The starting design is a nanobody that lies against an aminoglycoside N6'-acetyltransferase from Salinisphaera, using its framework as well as its three CDR loops. Nothing here has been measured: structures and effects on binding are all computed.

Target: MTPTVDARFALRKPEPGDYAQLTRWISDAHAAQRWAGPNTPWPLDGPGLALALHREQARPHALVDATGSLIAFGEYYFKPPAIVRFARLIVNPARRGQRIIDTLILRLAAEADRHGAANTLELAVFADNAQAVRAYKRLGFGVCKGILGDDIMTLQRAAFH

Starting design: QVQLVESGGGSVQAGGSLRLSCAASGNGTKLGAVGWFRQAPGKEREGVAALDVSDGETYYADSVKGRFTVSLDNAKNTVYLQMNSLKPEDTALYYCAARTDYSSSDYDFEDEEFYWGQGTQVTVSA

In silico complex, binder last:
Amino acid sequence: MTPTVDARFALRKPEPGDYAQLTRWISDAHAAQRWAGPNTPWPLDGPGLALALHREQARPHALVDATGSLIAFGEYYFKPPAIVRFARLIVNPARRGQRIIDTLILRLAAEADRHGAANTLELAVFADNAQAVRAYKRLGFGVCKGILGDDIMTLQRAAFH
Amino acid sequence: QVQLVESGGGSVQAGGSLRLSCAASGNGTKLGAVGWFRQAPGKEREGVAALDVSDGETYYADSVKGRFTVSLDNAKNTVYLQMNSLKPEDTALYYCAARTDYSSSDYDFEDEEFYWGQGTQVTVSA
Repeated sequence: MTPTVDARFALRKPEPGDYAQLTRWISDAHAAQRWAGPNTPWPLDGPGLALALHREQARPHALVDATGSLIAFGEYYFKPPAIVRFARLIVNPARRGQRIIDTLILRLAAEADRHGAANTLELAVFADNAQAVRAYKRLGFGVCKGILGDDIMTLQRAAFH
Repeated sequence: QVQLVESGGGSVQAGGSLRLSCAASGNGTKLGAVGWFRQAPGKEREGVAALDVSDGETYYADSVKGRFTVSLDNAKNTVYLQMNSLKPEDTALYYCAARTDYSSSDYDFEDEEFYWGQGTQVTVSA
């Protein structure tokens, strides 16, 4: 089944103001480091987050609703062999429980498909994040590598058609 | 592998200007994103400005928008912070920070290379 594009939501490049908004979705230093990386500065602010999220190969995107309000954020990058990797996925806490993560991933995958060929979609998730793991499994991701002694799993699926 | 050395700090009266410089050095390393942070005594460190070198996008704390400008001279591998219309509240130790384009990891966040300078003092008198 081909996913139906929801006209209420649009994917766009992030703007500087989005990073300030993202800082308000994250409640403490531990959550920031789990999401953005171990060197993420705390306290969190727009400039610090923009610097912490920078990665040359990454293609960050904001998901907005019809009013232009930021509802999710994520990035993708290409990695060999023919993999699209998603990273830094987050949904506005006030909008969680609405499967917005599904829309984010489908839109990022479509965006990546316009810019390169891939056979495999990939992401990492903390094993204790049961809600995210359930959502990714619902989207057809399966465990490809159980990280040894670690809290993080790598999940993969075939690229969408 | 990258060293960041700040300069250009000093004392100035309110309304004045200063330009901070941050020289980056290291073998074969290009800066991918650069920024400035500050910390006043007894306060938490805060991000002041950042520049993503890949697309030229800049990010500023609300308290400095319109007064401060971050820039990079690629030929000199030097980050600048132009500070105009300085206020006593801008008094702080200012740190340069950078991320390089040369990362050894393509998969996870564990190998992120993030570099800090030692700081330069800015003091603004009423």

Numbering is sequential along each chain and follows no antibody scheme. The binder's framework Phe37 rests on target Pro41, Gly48 and Leu51, while its Tyr59 covers target Pro16, Tyr19, Pro47 and Ala50. CDR1 and CDR2 meet at target His54, and CDR3 pairs its Asp108 and Glu112 with target Arg85 and Arg88. Every mutation is made in the binder, on the running best, and only improvements are carried forward.

The first design, Phe109→Pro, replaces a CDR3 ring that lies against target Gly37. The predicted verdict is a loss. Proline finds no lasting contact and the binder shifts, bringing its Ala33 against target Leu51 but breaking the salt bridge from its Asp108 to target Arg85. Proline's constrained backbone may distort the loop.

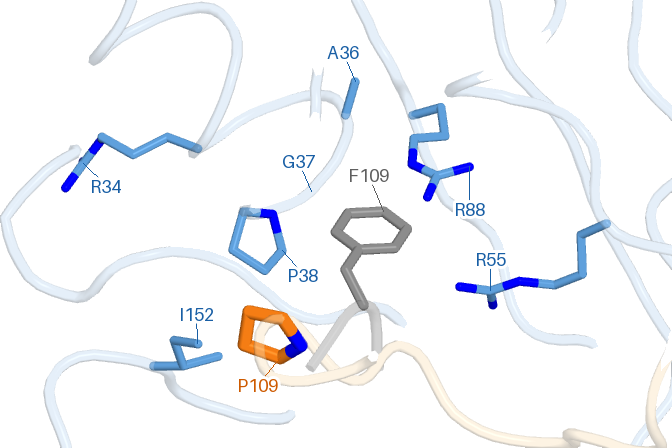
Phe109→Pro, with the old side chain gray, the new one orange, and target residues including Gly37, Pro38 and Arg55 blue. In every panel, a dashed line is a polar contact in that particular model; the discussion ignores those that don't recur across predictions.

Arg99→Tyr and Asp108→Trp come together. Arg99 touches target Leu51 and hydrogen-bonds to the target backbone at Leu51, Ala52 and His54, while Asp108 pairs with target Arg85. Following these mutations, the target is expected to be bound far worse than by the running best. No reliable arrangement emerges. Added bulk or the lost charge pair could be responsible.

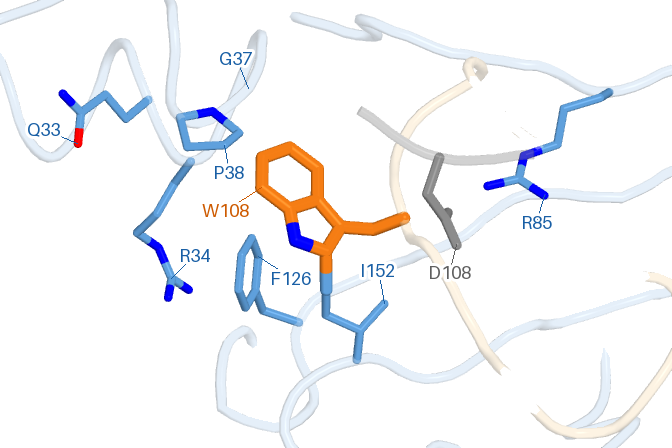
Asp108→Trp near target Arg34, Arg85 and Phe126.

Arg99→Val changes only that arginine, which makes its backbone hydrogen bonds close to the like charge of target Arg88. The mutant is predicted to bind more avidly than the running best, and takes its place. Valine settles against target His54. Relief of charge repulsion, with a compact nonpolar contact, plausibly outweighs the lost hydrogen bonds.

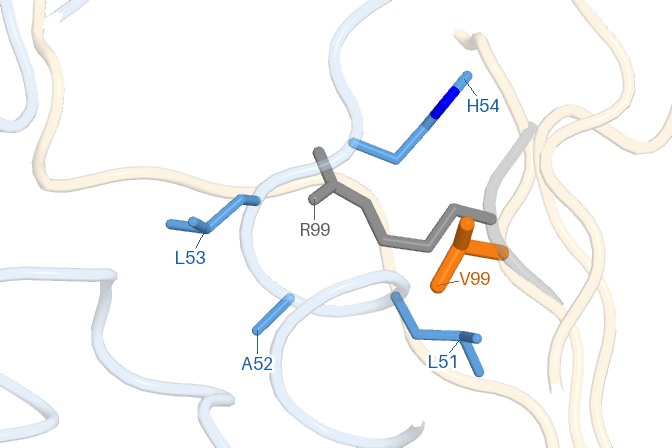
Arg99→Val beside target Leu51, Ala52 and His54.

Gly32→Asp with Phe109→Val alters a CDR1 glycine whose backbone hydrogen-bonds to target His54, and a ring now modelled against target Phe126. Computed scoring places the pair far below the running best. The binder cannot be positioned with confidence, so no contact singles out either mutation.

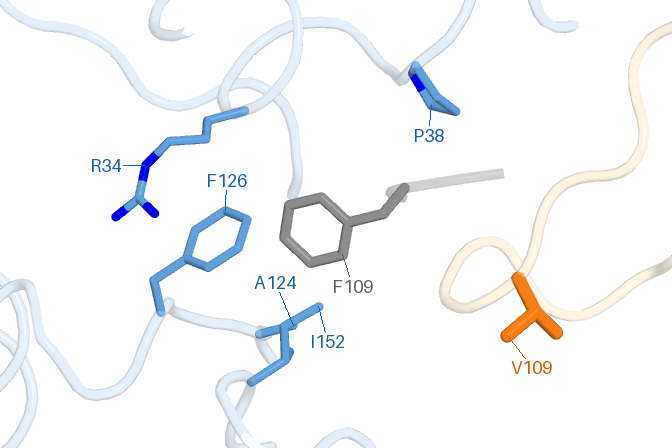
Phe109→Val, overlaid on the earlier design's pose, near target Pro38, Phe126 and Ile152.

Lys30→Arg exchanges a CDR1 residue that has no consistent target partner at this stage. Per the model, it probably leaves recognition intact. Arginine finds no partner either, and keeps the charge, which may explain the tolerance. Elsewhere, binder Asp106 meets target Arg85 and binder Phe114 leaves target Asn39.

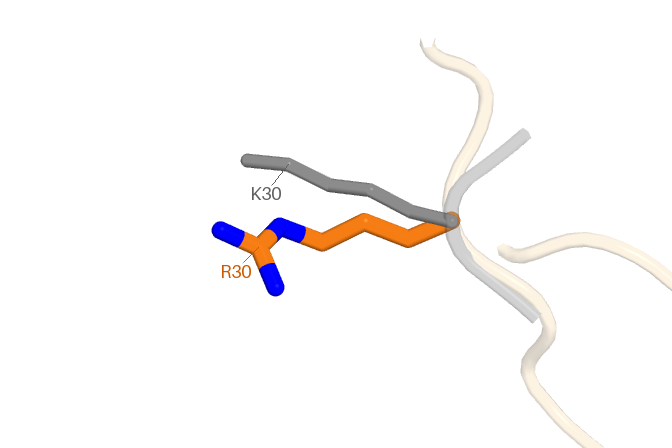
Lys30→Arg, with no target residue near enough to draw.

Gly32→Ser adds a small side chain where the binder backbone bonds to target His54. In the model, the variant behaves as a severely compromised binder. Serine only grazes target His54 and Glu56, binder Asp101 loses its contacts with both, and binder Glu57 leaves target Pro16. Glycine seems to permit a close approach, or a backbone shape, that serine does not.

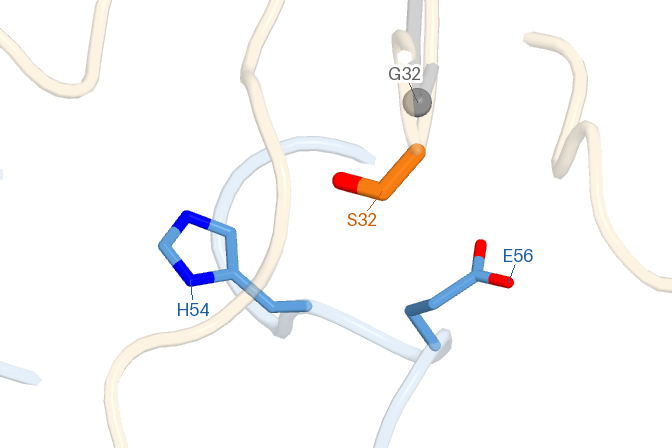
Gly32→Ser beside target His54 and Glu56.

Thr29→Phe and Ser54→Lys change a CDR1 threonine without regular target contact and a CDR2 serine that brushes target His54. The computed verdict is a gain, and both are carried forward. Lys54 lies along target Glu56 and hydrogen-bonds to the target backbone at Glu56 and Ala58, while Phe29 stays unengaged. Binder Asp52 gains packing against target His54, and binder Tyr107 against target Lys79 and Pro80, though binder Asp106 loses a salt bridge to that lysine. The reach and charge of Lys54 are the likelier cause, but neither mutation is tested alone.

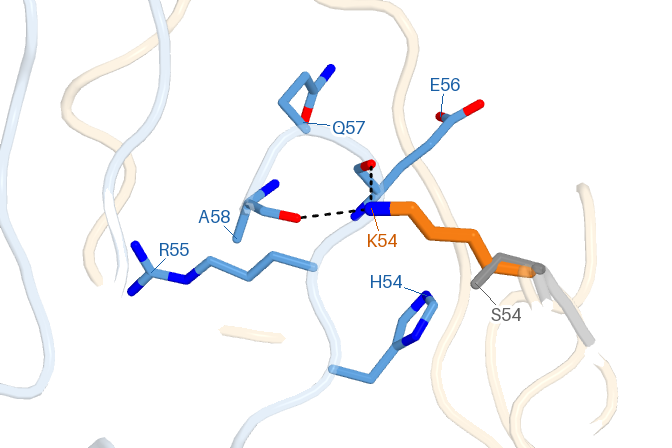
Ser54→Lys near target His54, Glu56 and Ala58.

Asp52→Trp is paired with Tyr107→Thr. Asp52 hydrogen-bonds to target His54; Tyr107 bonds through its backbone to target Tyr77 and leans on target Lys79 and Pro80. After these mutations, predicted binding is far worse than for the running best. Tryptophan spreads over target Tyr19, Ala50 and His54, but threonine scarcely reaches the target, and the binder moves. Despite new CDR3 contacts, CDR2 loses interactions with target Pro16, Pro47 and Ala58, suggesting that the large ring may displace its neighbours.

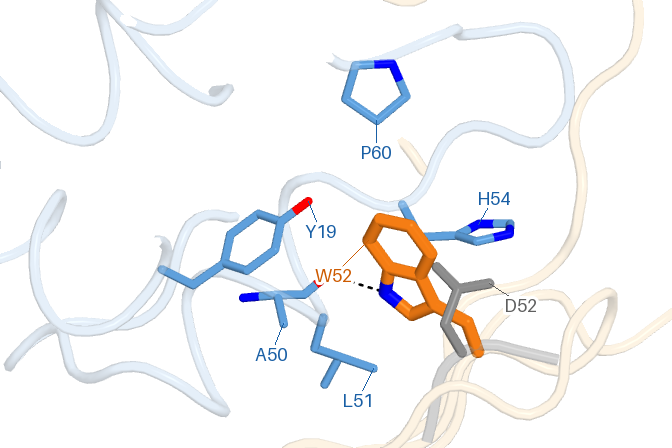
Asp52→Trp among target Tyr19, Ala50 and His54.

Asp111→Leu removes a CDR3 acid that skims target Pro38. The mutant is expected to bind about as the running best does. Leucine makes no persistent contact, consistent with a peripheral position whose charge matters little.

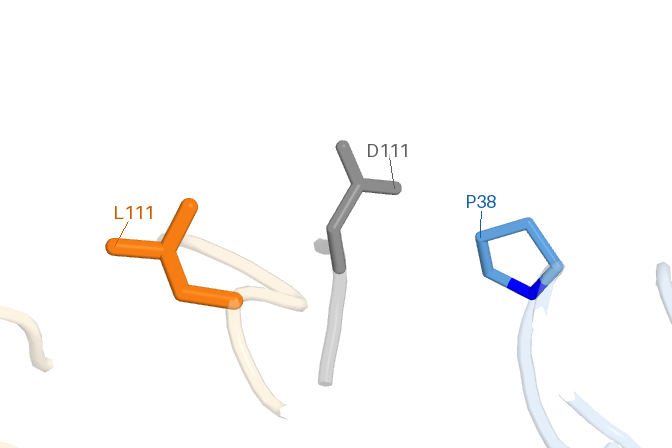
Asp111→Leu near target Pro38.

Tyr59→Arg and Asp101→Ala replace the ring covering target Pro16, Tyr19, Pro47 and Ala50, and an acid that hydrogen-bonds to target His54 beside the like-charged target Glu56. Scoring in the model puts this design well below the running best, by a wide margin. It yields no dependable pose. Arginine may be a poor substitute for an aromatic face against prolines, but removing Asp101 could matter too.

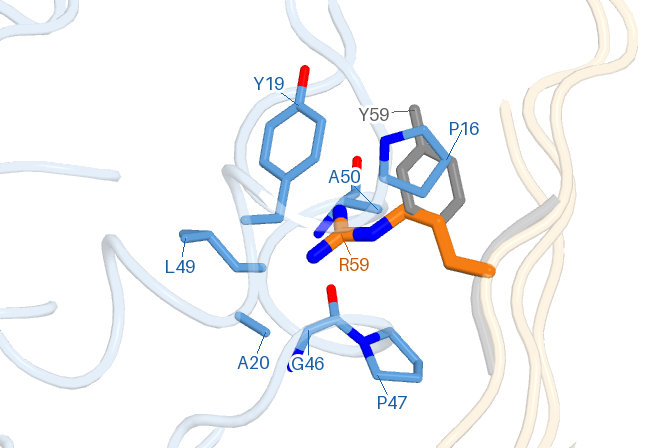
Tyr59→Arg, overlaid on the earlier design's pose, near target Pro16, Tyr19, Pro47 and Ala50.

Ala97→Val and Tyr102→Thr alter marginal contacts, the alanine with target Leu51 and the tyrosine with target Glu56 and Gln57. According to the model, recognition is probably unchanged. Valine now packs against target Leu51, while threonine just brushes target Glu56. Either both effects are small or they offset each other.

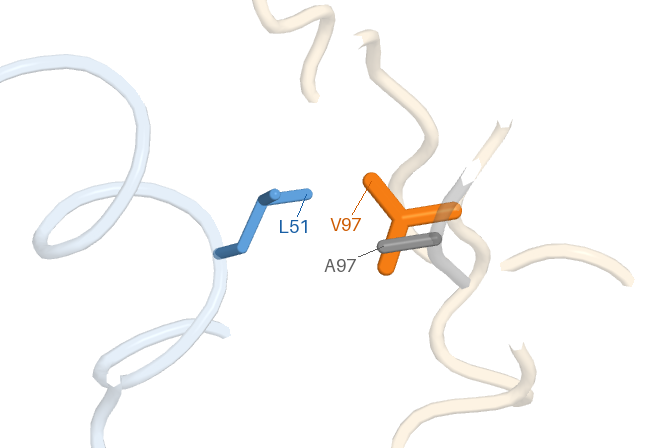
Ala97→Val beside target Leu51.

Asp52→Gly with Tyr102→Leu changes the acid bonded to target His54 and the ring skirting target Glu56 and Gln57. The variant is modelled as a much poorer binder. Neither new residue holds a contact, the pose shifts, and interactions with target Pro16, Ala58 and Lys79 are lost. Since Tyr102 was replaceable in the preceding design, losing Asp52 is the likelier cause.

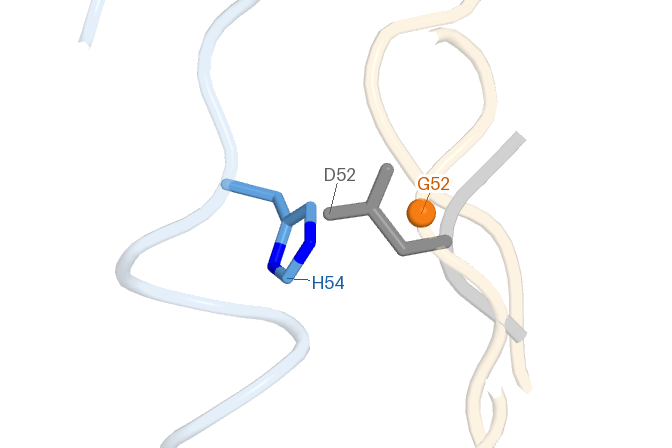
Asp52→Gly beside target His54.

Thr58→Phe enlarges a CDR2 residue in glancing contact with target Pro16. The predicted verdict is neutral. The ring engages that proline no better, so its extra surface apparently goes unused. Binder Val99 gains contact with target His54 as binder Gly32 loses its bond there, and binder Phe114 leaves target Ala52.

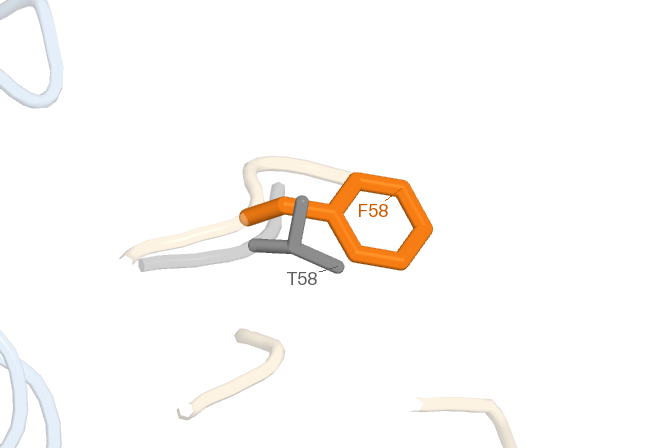
Thr58→Phe, with no target residue within drawing distance.

Phe114→Leu trims a CDR3 side chain resting on target Asn39, Pro41, Leu51 and Ala52. Computed scoring places it about level with the running best. Leucine retains only target Pro41, and binder Asp52 loses its packing against target His54. A smaller hydrophobic group seems sufficient, though the contacts do not explain why these losses cost so little.

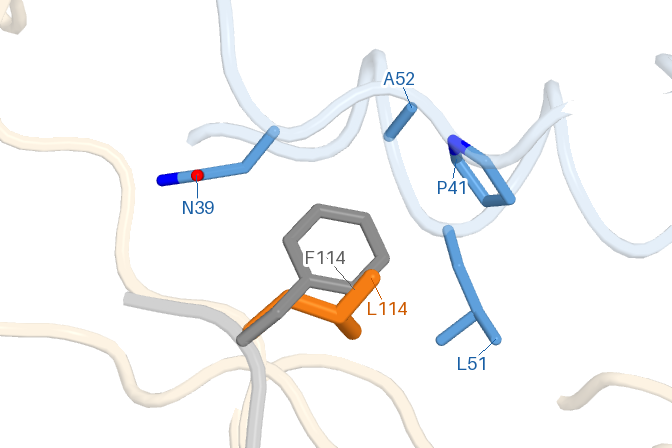
Phe114→Leu among target Asn39, Pro41, Leu51 and Ala52.

Phe109→Leu and Phe114→Ala remove a ring now lying against target Arg55 and the ring over the target's Pro41 and Leu51. Per the model, the pair probably impairs recognition severely. No convincing complex forms. Alanine may be too small where leucine sufficed, but every design that replaces Phe109 has also fared worse.

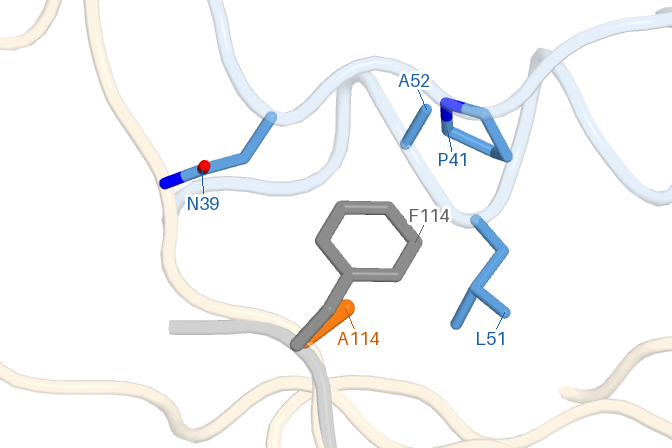
Phe114→Ala near target Asn39, Pro41, Leu51 and Ala52.

Gly35→Asp puts an acid at a CDR1 position that lightly touches target Leu51. The variant behaves in the prediction as a greatly weakened binder, with no settled placement. There is probably little room here, and burying a carboxylate beside leucine would be costly.

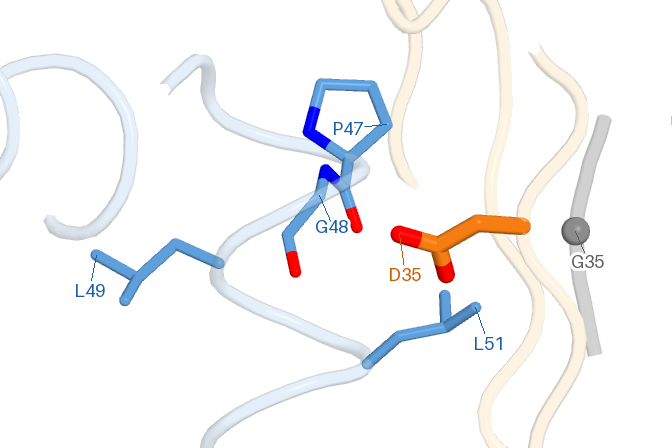
Gly35→Asp, overlaid on the earlier design's pose, near target Pro47, Gly48 and Leu51.

Gly32→Ser with Asp111→Thr changes the glycine bonded to target His54 and the acid at the edge of target Pro38. The modelled verdict is a large loss. Serine hardly meets the target and threonine has no stable partner. Binder Lys54 loses contacts with target Glu56 and Ala58, and binder Asp101 its bond to target His54. Gly32→Ser was similarly damaging alone, so it probably accounts for the result.

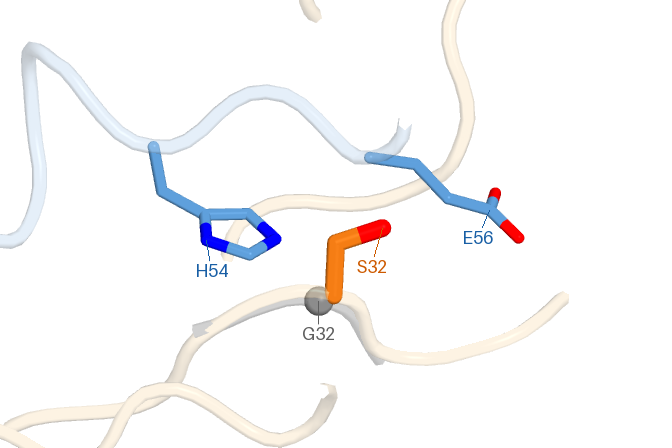
Gly32→Ser near target His54 and Glu56.

Gly35→Asn and Asp101→Gly replace the glycine bordering target Leu51 and the acid contacting target His54 and Glu56. Following both, the target is predicted to be bound far worse than by the running best. The binder's position is again uncertain. Asparagine is neutral, hinting that size or polarity matters at position 35 even without charge, although Asp101→Gly confounds that reading.

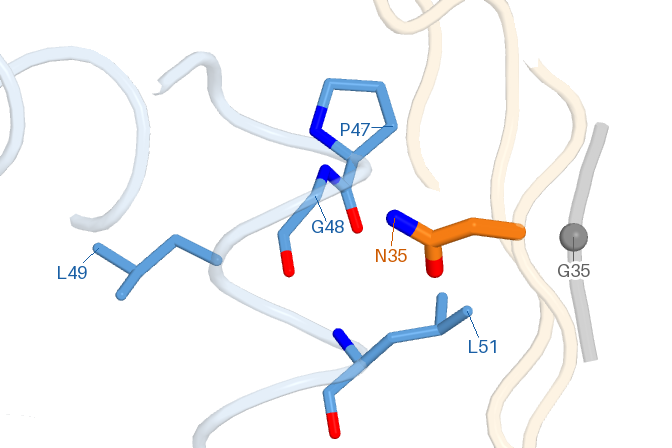
Gly35→Asn, overlaid on the earlier design's pose, near target Pro47, Gly48 and Leu51.

The best design overall carries Thr29→Phe, Ser54→Lys and Arg99→Val. It is predicted to bind far better than the start, through a confidently modelled interface.

Final design: QVQLVESGGGSVQAGGSLRLSCAASGNGFKLGAVGWFRQAPGKEREGVAALDVKDGETYYADSVKGRFTVSLDNAKNTVYLQMNSLKPEDTALYYCAAVTDYSSSDYDFEDEEFYWGQGTQVTVSA

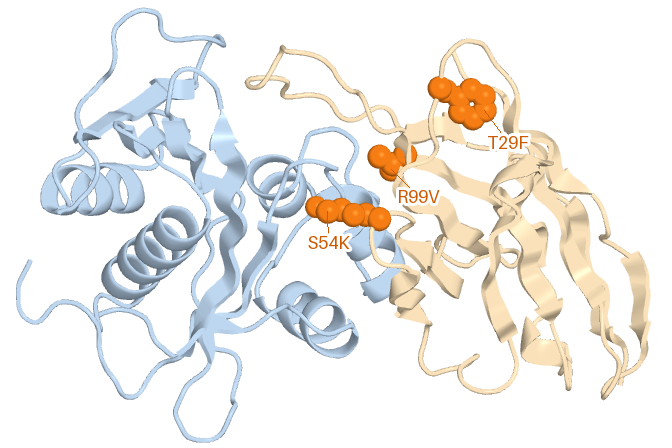
The final complex, with the target pale blue, the binder pale orange, and side chains that differ from the start as orange spheres.

The predictions favor nonpolar cover for the target's prolines and Leu51: the binder's aromatic Phe37 and Tyr59, a compact valine at 99, and phenylalanine or leucine at 114. Around target His54 they favor a close polar fit from binder Gly32, Asp52 and probably Asp101, with binder Lys54 reaching the target backbone at Glu56 and Ala58. In the final model, CDR3 meets the target's basic residues with acids, Asp108 pairing with target Lys79 and Arg85, and Glu112 with target Arg55 and Arg88. Binder Tyr107 and Phe109 pack alongside.

They disfavor side chains at binder positions 32 and 35, arginine at 99 and proline at 109. On the weaker evidence of paired mutations, they also argue against large size changes at 52, charge at 59 and alanine at 114. Binder positions 30, 58 and 111 each tolerate a substitution, with no predicted gain.